# Minibinder side chains at the surface of PTS sugar transporter subunit IIA

The target is PTS sugar transporter subunit IIA from Lactobacillales.

Target sequence: MIGIVVTGHGNFPSGLAQATEMIAGSQKAFEVVGLQERESLESLESRLNEAVKGVCGSDGCVIFADLMGGSPSKEALDIAANNDNIEVVVGVNLPILIEATLARQFMNSPQELAKLAIQSGQAAIAYMKEIINRQSPAAFSLADD

Starting minibinder: MFDALREAVFAEHLELHRRAYEENLGDPELSLRLRLEVIAGLVESMAAINRAQAEAIARGEPQ

Backbone model:
């Protein structure tokens, strides 16, 4: 099973993981590492390596980080640079994690899992009033009358 | 009772999601649309189970 690590600032990773488990159920090979206020880069690196080691078996893993250019994503990239079976995704959202937890049940490539999850996460972002207005105006508007 | 229902709903939607992907390898747009529909259905089903359990708790019924 492809491992998953969620990292980012503060309680962002734990909040996303909890929400993921409300939808997809309890998850194995699924760890969180939140950067704490005043935490050293050395401490963050150590905790992130431990989490990756705990989930990254022969199928590899994907590290999902909150923001490009932040310390969590930079440490994730350093780890991935040393292992071809570790991928990094930045800009994680809840739809990305739901896709990843479902698709890893039948996928065995971290690279393909990362790409699939990104595709779903991007497609799930929507301005809902715009969508509703496209569907509703013809059905209930003066234009139908 | 509610945990067993969640497990059944998850297993059903996982199979639908797997098929949406594996049966549409040559059509990424259809794969995406079907997978998003499956996920939306999973979210709706889990919400319904959670509401039913909350109502049972309010009535003092077993979990």
């Amino acid at each position: 099973m492809i491992g998953i690590v969620v990292t980012g600032h503060g309680n962002f990773p734990s909040g996303l993981a909890q929400a993921t488990e409300m939808i997809a159920g309890s998850q194995k090979a699924f760890e969180v590492v939140g950067l704490q206020e005043r935490e050293s880069l050395e401490s963050l690196e150590s905790r992130l390596n431990e989490a990756v080691k705990g989930v990254c078996g022969s199928d590899g893993c994907v590290i999902f980080a909150d923001l490009m250019g932040g310390s969590p994503s930079k440490e994730a990239l350093d780890i991935a640079a040393n292992n071809d079976n570790i991928e990094v995704v930045v800009g994680v959202n809840l739809p990305i994690l739901i896709e990843a937890t479902l698709a890893r049940q039948f996928m065995n490539s971290p690279q393909e899992l990362a790409k699939l999850a990104i595709q779903s996460g991007q497609a799930a972002i929507a301005y809902m009033k715009e969508i509703i207005n496209r569907q509703s105006p013809a059905a209930f508007s003066l234009a139908d009358d | 009772m509610f945990d067993a229902l969640r497990e059944a709903v998850f297993a059903e939607h996982l199979e639908l999601h797997r098929r949406a992907y594996e049966e549409n390898l040559g059509d990424p747009e259809l794969s995406l649309r079907l997978r998003l529909e499956v996920i939306a259905g999973l979210v709706e089903s889990m919400a319904a189970i959670n509401r039913a359990q909350a109502e049972a708790i309010a009535r003092g019924e077993p979990q």

All structures here are models, and every effect on binding is a computed estimate that no experiment has checked.

## Where the binder's helices meet the target's

The first mutant carries L32F. Leu32, on the binder's second helix, lies against the target's Gln119, Ser120 and Ala123. Predicted affinity is much lower with this swap, so the starting design remains the best design so far. Phe32 still reaches Gln119 and Ala123 but loses Ser120. Elsewhere, the binder's Arg35 loses its packing against the target's Glu99, and its Val43 parts from the target's Ile23. The rigid ring probably fits poorly here and shifts the helix that carries it.

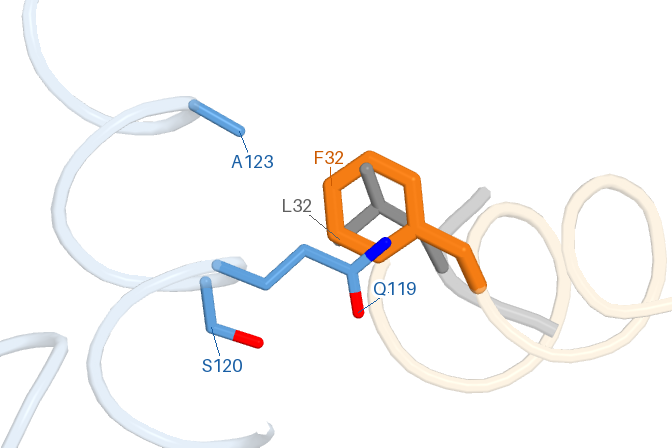
L32F beside the target's Gln119, Ser120 and Ala123, with the old side chain in gray, the new one in orange and target residues in blue. Here and below, any dashes link polar atoms that lie close in one sampled model; only those that persist from model to model count as bonds in the text.

Y21F removes the hydroxyl from Tyr21, a residue of the binder's first helix that touches the target's Phe106, Met107 and Leu116. Predicted affinity is essentially unchanged, and tyrosine stays. Phe21 meets the same partners, which suggests that the ring does the work on this hydrophobic patch.

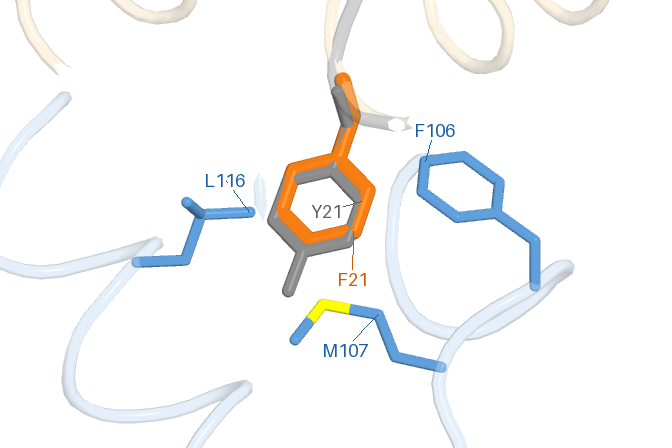
Y21F with the target's Phe106, Met107 and Leu116.

The next mutant pairs Y21F with R35E. While Tyr21 covers the patch just described, Arg35 on the binder's second helix forms a salt bridge with the target's Glu99, donates hydrogen bonds to Gln119 and Ser120, and rests against Glu99 and Leu116. The pair is expected to hurt badly and is dropped. The mutant cannot be placed reliably on the target, so there are no new contacts to read. Since Y21F alone makes little difference, suspicion falls on R35E, which would put a negative charge beside the target's Glu99.

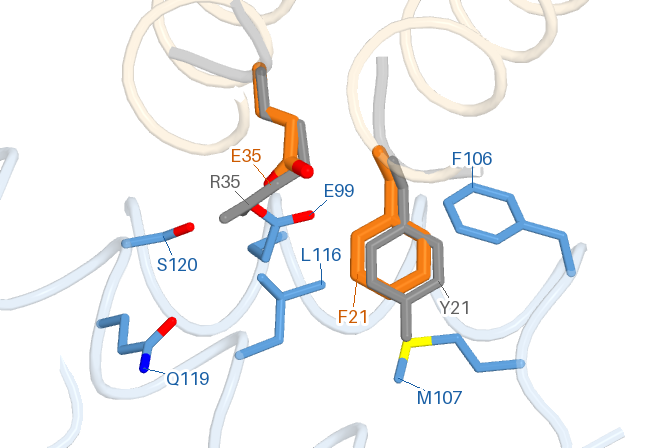
Y21F and R35E with the target's Glu99, Phe106, Met107, Leu116, Gln119 and Ser120.

## The surface around the target's Ile23

In L42D, aspartate replaces a leucine of the binder's second helix that contacts the target's Ile23 and Leu102. Predicted affinity falls, and the swap is not kept. Asp42 touches only Ile23, and the binder's Ile39 also loses Leu102, while its Arg35 packs less well with the target's Glu99. A carboxylate gives up favorable contacts with water when it is covered, and these hydrocarbon neighbors probably offer nothing in return.

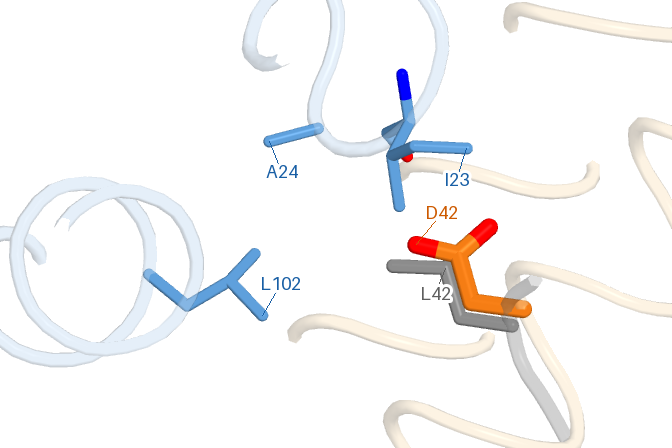
L42D near the target's Ile23, Ala24 and Leu102.

One turn farther along, the binder's Met46 only grazes the target's Met22 and Ile23. Swapping it for tyrosine, M46Y, is expected to hurt, so methionine stays. Tyr46 actually makes fuller contact with both target residues, and the contacts therefore do not explain the result. Touching more of the target need not improve a prediction.

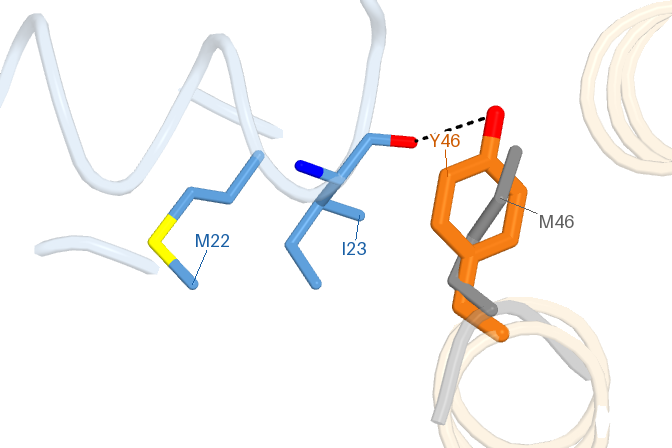
M46Y next to the target's Met22 and Ile23.

F10V shrinks a side chain on the binder's first helix, where Phe10 lies against the target's Ala24 and Leu102. Predicted affinity is higher, and this mutant becomes the best design so far. Val10 keeps Ala24 and gives up Leu102. The bulky ring may sit awkwardly at the end of the target's helix, although the lost contact does not itself account for the gain.

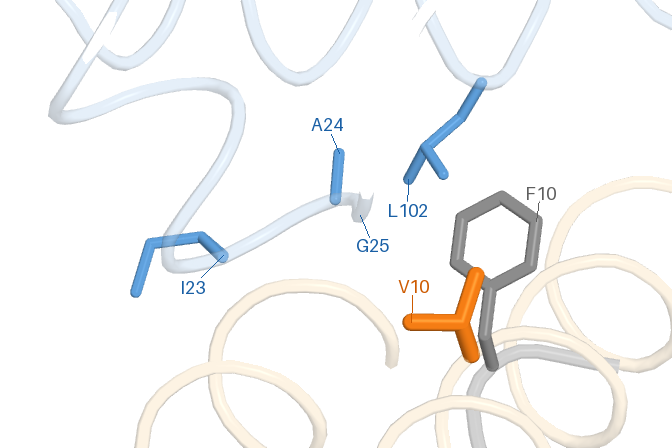
F10V among the target's Ile23, Ala24, Gly25 and Leu102.

## Facing the target's Glu99 and Ser120

On the Val10 design, L32N and R35Y are made together. They replace the binder's leucine against the target's Gln119, Ser120 and Ala123, and its arginine linked to Glu99, Leu116, Gln119 and Ser120. Predicted affinity drops sharply, and neither swap is kept. The modelling gives no dependable arrangement of the two proteins. Losing the positive charge opposite the target's Glu99 is a plausible cause, but this mutant cannot separate the two swaps.

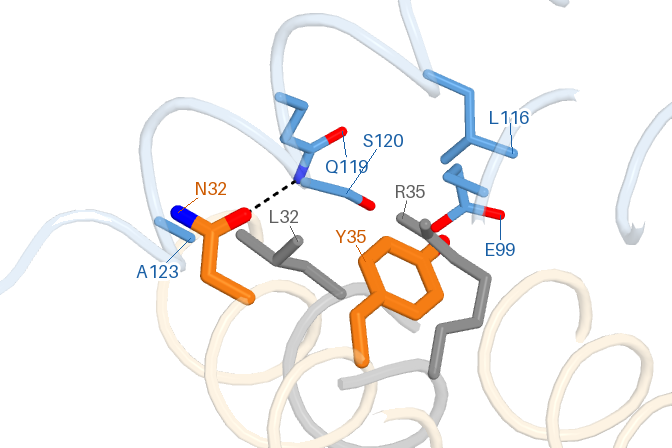
L32N and R35Y with the target's Glu99, Leu116, Gln119, Ser120 and Ala123.

R35M changes only the binder's arginine, trading the side chain that bridges to the target's Glu99 and hydrogen-bonds to Gln119 and Ser120 for a long, uncharged one. It is expected to hurt severely and is discarded. Met35 retains only the contact with the target's Leu116. The binder's Tyr21 shifts from that leucine toward Met107, and its Leu32 loses the target's Gln119 and Ala123. Methionine can imitate the hydrocarbon stem of arginine, so the charged, hydrogen-bonding tip appears to be what matters most.

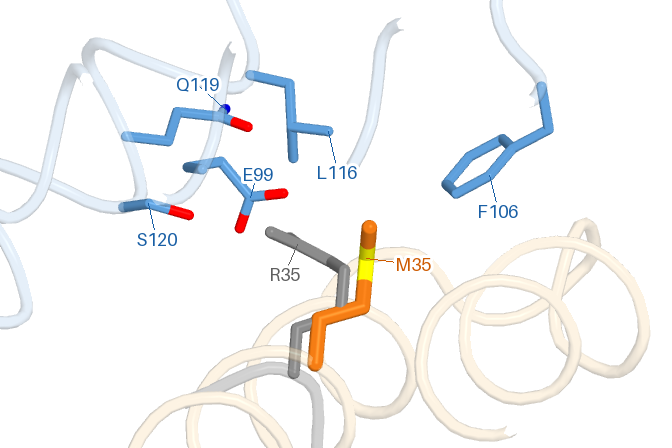
R35M with the target's Glu99, Phe106, Leu116, Gln119 and Ser120.

R35E is now made alone, reversing the charge of the binder residue that pairs with the target's Glu99. Once more predicted affinity is far lower, and Arg35 stays. No trustworthy complex emerges. Glutamate would probably be repelled by Glu99 and cannot donate hydrogen bonds as arginine does. This swap by itself is enough to account for the earlier result with Y21F and R35E.

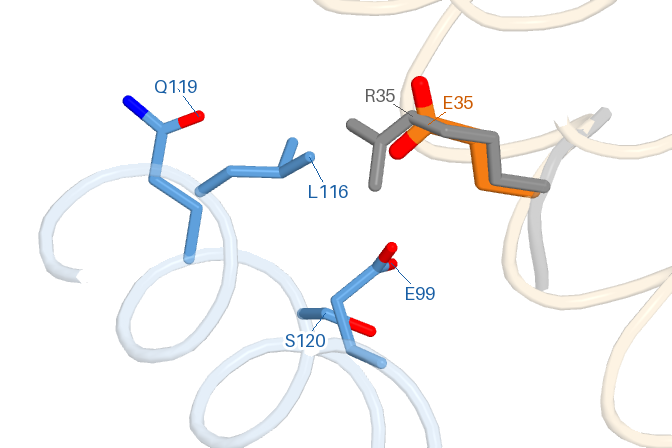
R35E with the target's Glu99, Leu116, Gln119 and Ser120.

L32M puts a flexible, unbranched side chain where the binder's leucine meets the target's Gln119, Ser120 and Ala123. The swap is expected to make no real difference and is not adopted. Met32 keeps Gln119 and Ala123 and loses Ser120, just as Phe32 does, but without disturbing other contacts. The Ser120 contact thus seems dispensable at this position, and the trouble with phenylalanine more likely lies in its shape.

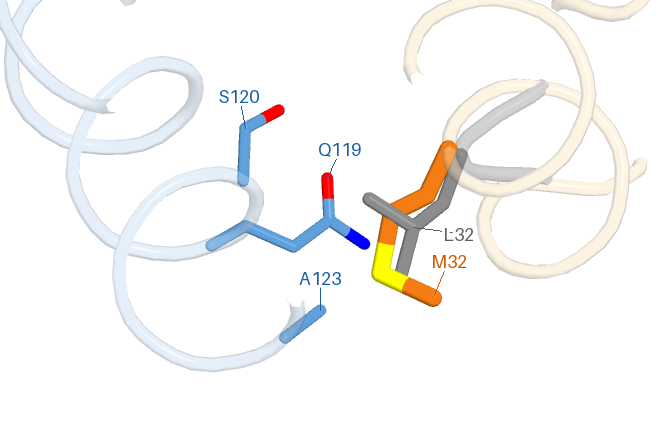
L32M beside the target's Gln119, Ser120 and Ala123.

## Around the target's Ala24, Phe106 and Gln119

V10G and L36E alter both binder helices at once. Val10 touches the target's Ala24, and Leu36 sits against its Ser120. Together the swaps are expected to hurt greatly, so both are dropped. The mutant's position on the target is too uncertain to interpret. Glycine removes a side chain and tends to destabilize helices, while glutamate brings charge into a spot held by a hydrophobic residue. Either or both could be responsible.

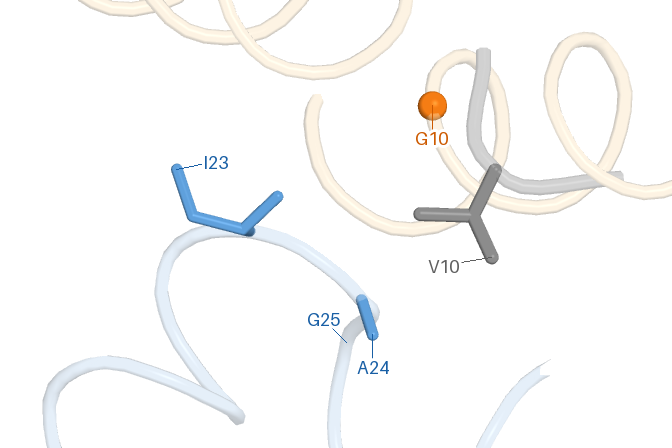
V10G, with the mutant laid onto the earlier design's pose, near the target's Ile23, Ala24 and Gly25.

R18E reverses a charge on the binder's first helix, where Arg18 leans on the target's Phe106. Predicted affinity holds about level, and the best design so far keeps its arginine. Glu18 also touches Phe106, probably through the carbon stem that both side chains share. Unlike Arg35, the binder's Arg18 has no salt bridge to the target to lose.

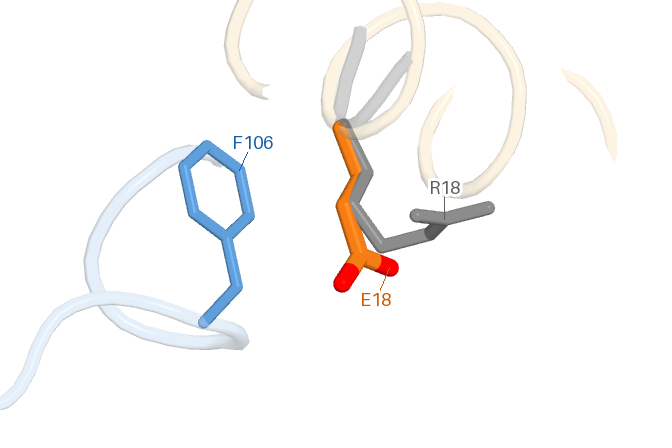
R18E against the target's Phe106.

Y21V replaces the binder's Tyr21, which in the current model contacts the target's Phe106 and Leu116. With valine, predicted affinity is lower, and the swap is set aside. Val21 reaches only Phe106. Because phenylalanine is tolerated here, the likely requirement is a side chain large enough to span the patch as far as Leu116.

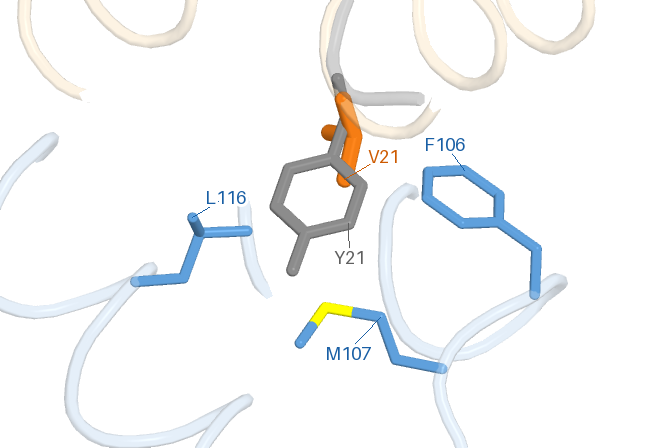
Y21V with the target's Phe106, Met107 and Leu116.

L32W brings the largest side chain to the binder position facing the target's Gln119, Ser120 and Ala123. The swap is expected to hurt, and leucine is retained. Trp32 touches Gln119 and Ala123 but not Ser120, while the binder's Leu36 gains the target's Ala124. Both aromatic residues tried here seem ill suited to this surface. Size alone is not the explanation, however, since tryptophan's predicted penalty is less severe than phenylalanine's.

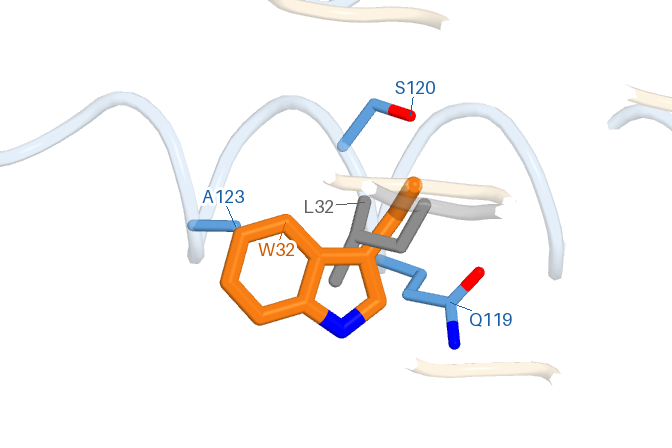
L32W beside the target's Gln119, Ser120 and Ala123.

Another mutant combines P28S and V43I on the binder's second helix. Pro28 makes only marginal contact with the target's Gln119, and Val43 rests on its Ile23. Predicted affinity decreases, and neither swap is carried forward. Ser28 is just as marginal, Ile43 still meets Ile23, and the binder's Asp27 gains a backbone hydrogen bond with the target's Gln119. These contacts offer no clear reason for the decline, which cannot be assigned to either swap.

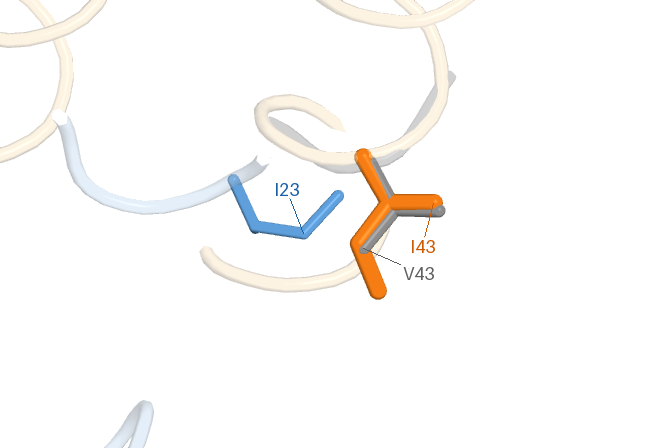
V43I next to the target's Ile23.

## The target's Gly25 loop and neighboring helices

V10R places a long, positively charged side chain where the binder's Val10 touches only the target's Ala24. This swap is expected to help, and the mutant takes over as the best design so far. Arg10 contacts Ala24 and Gly25 and hydrogen-bonds to the backbone of the target's Met22 and Ile23. The binder's Leu14 also gains the target's Phe106, while its His17 loses Ala103.

The target's helix ends here and gives way to a loop. At such an end, backbone carbonyl oxygens lack their usual partners within the helix, and arginine is well suited to supply hydrogen bonds to them. This probably explains the gain. It also suggests that the drawback of phenylalanine is its shape or chemistry, since a long side chain can fit.

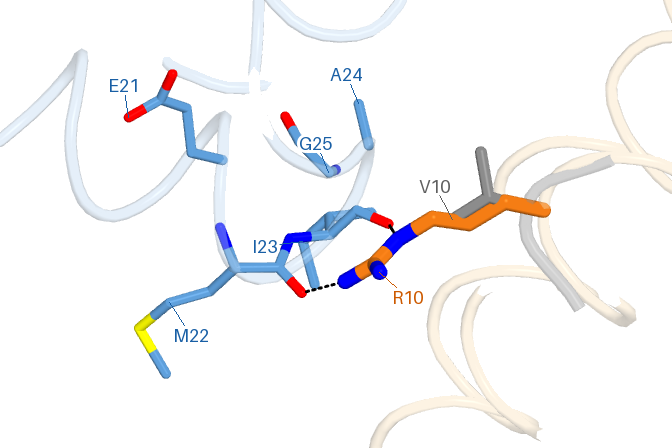
V10R with the target's Glu21, Met22, Ile23, Ala24 and Gly25.

H17M and V43T are next made on the Arg10 design. The binder's His17 hydrogen-bonds to the target's Glu99 and touches Leu102 and Phe106, while its Val43 contacts the target's Ile23. Predicted affinity is much the same, so the pair is not adopted. Met17 lies against all of histidine's partners without the hydrogen bond, and Thr43 only brushes Ile23. The binder's Tyr21 gains a contact with the target's Met107 and a hydrogen bond to Glu112, whereas its Leu32 and Arg35 lose their links to the target's Ser120. Gains and losses may cancel, so neither swap can be called neutral by itself.

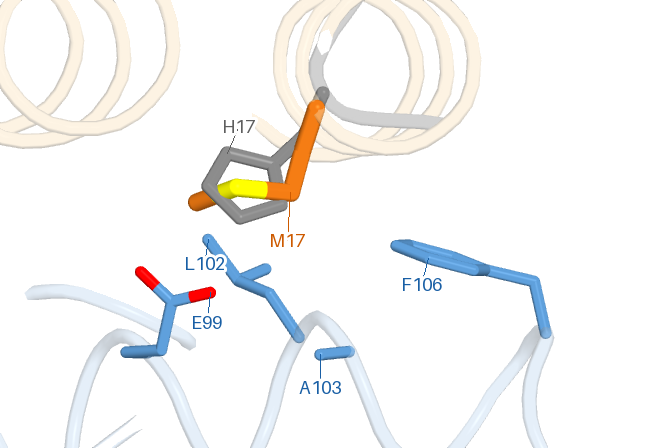
H17M with the target's Glu99, Leu102, Ala103 and Phe106.

E22F and L32T again change both binder helices. Glu22 scarcely reaches the target's Phe106, and Leu32 lies against its Gln119, Ser120 and Ala123. Predicted affinity rises, and both swaps are kept. Phe22 now sits against Phe106, while Thr32 has only slight contact with leucine's former partners. The binder's Leu36 gains the target's Ala123 and Ala124, and its His17 regains Ala103. In exchange, the binder's Leu14 loses Phe106 and its Arg35 loses the hydrogen bond to Gln119. The new aromatic contact may be favorable, and a smaller residue at position 32 may let Leu36 settle closer, but neither swap is tested alone.

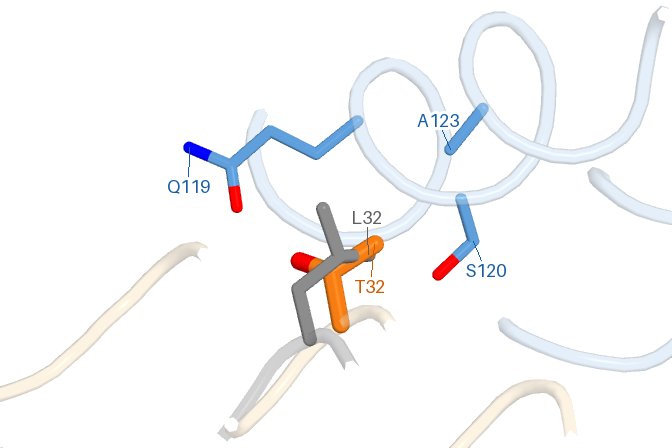
L32T beside the target's Gln119, Ser120 and Ala123.

## The whole interface

This last mutant is the best design overall, differing from the start by F10R, E22F and L32T. Its predicted affinity is far higher than that of the starting design, and its interface is modelled with confidence.

Final minibinder: MFDALREAVRAEHLELHRRAYFENLGDPELSTRLRLEVIAGLVESMAAINRAQAEAIARGEPQ

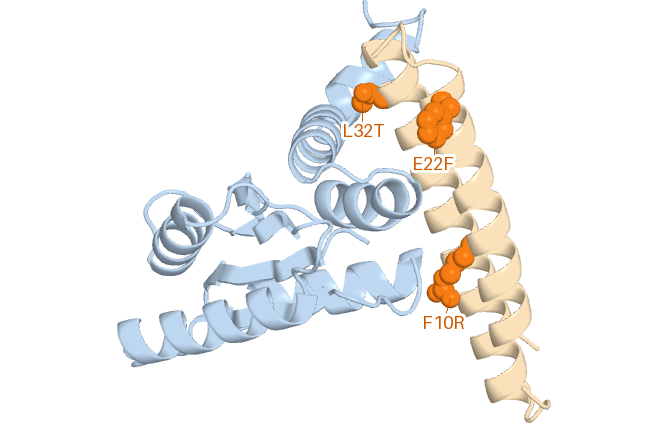
The whole final complex, with the target in pale blue, the binder in pale orange and the side chains that differ from the start as orange spheres.

The predictions favor an interface with polar anchors on either side of a hydrophobic patch. The clearest requirement is arginine at binder position 35, which pairs with the target's Glu99 and hydrogen-bonds to Ser120. Every mutant lacking it has much lower predicted affinity. At binder position 10, arginine is preferred over valine, and valine over phenylalanine, with arginine reaching the backbone of the target's Met22 and Ile23.

Around the target's Phe106 and Leu116, the models favor an aromatic residue at binder position 21, either tyrosine or phenylalanine. Binder position 18 accepts either charge. The binder's Phe22 and Thr32 are supported only as a pair. Its Leu14, His17 and Ile39 cover the target's Leu102, its Leu36 meets Ser120, Ala123 and Ala124, and its Leu42, Val43 and Met46 surround Ile23, although most of these are not varied singly. Of them, position 42 gives the best evidence for keeping a hydrophobic side chain.

On the binder, the predictions argue against losing or reversing the charge at position 35, aromatic rings at 32, a short side chain at 21, aspartate at 42, tyrosine at 46, and the combinations of Gly10 with Glu36 and Ser28 with Ile43.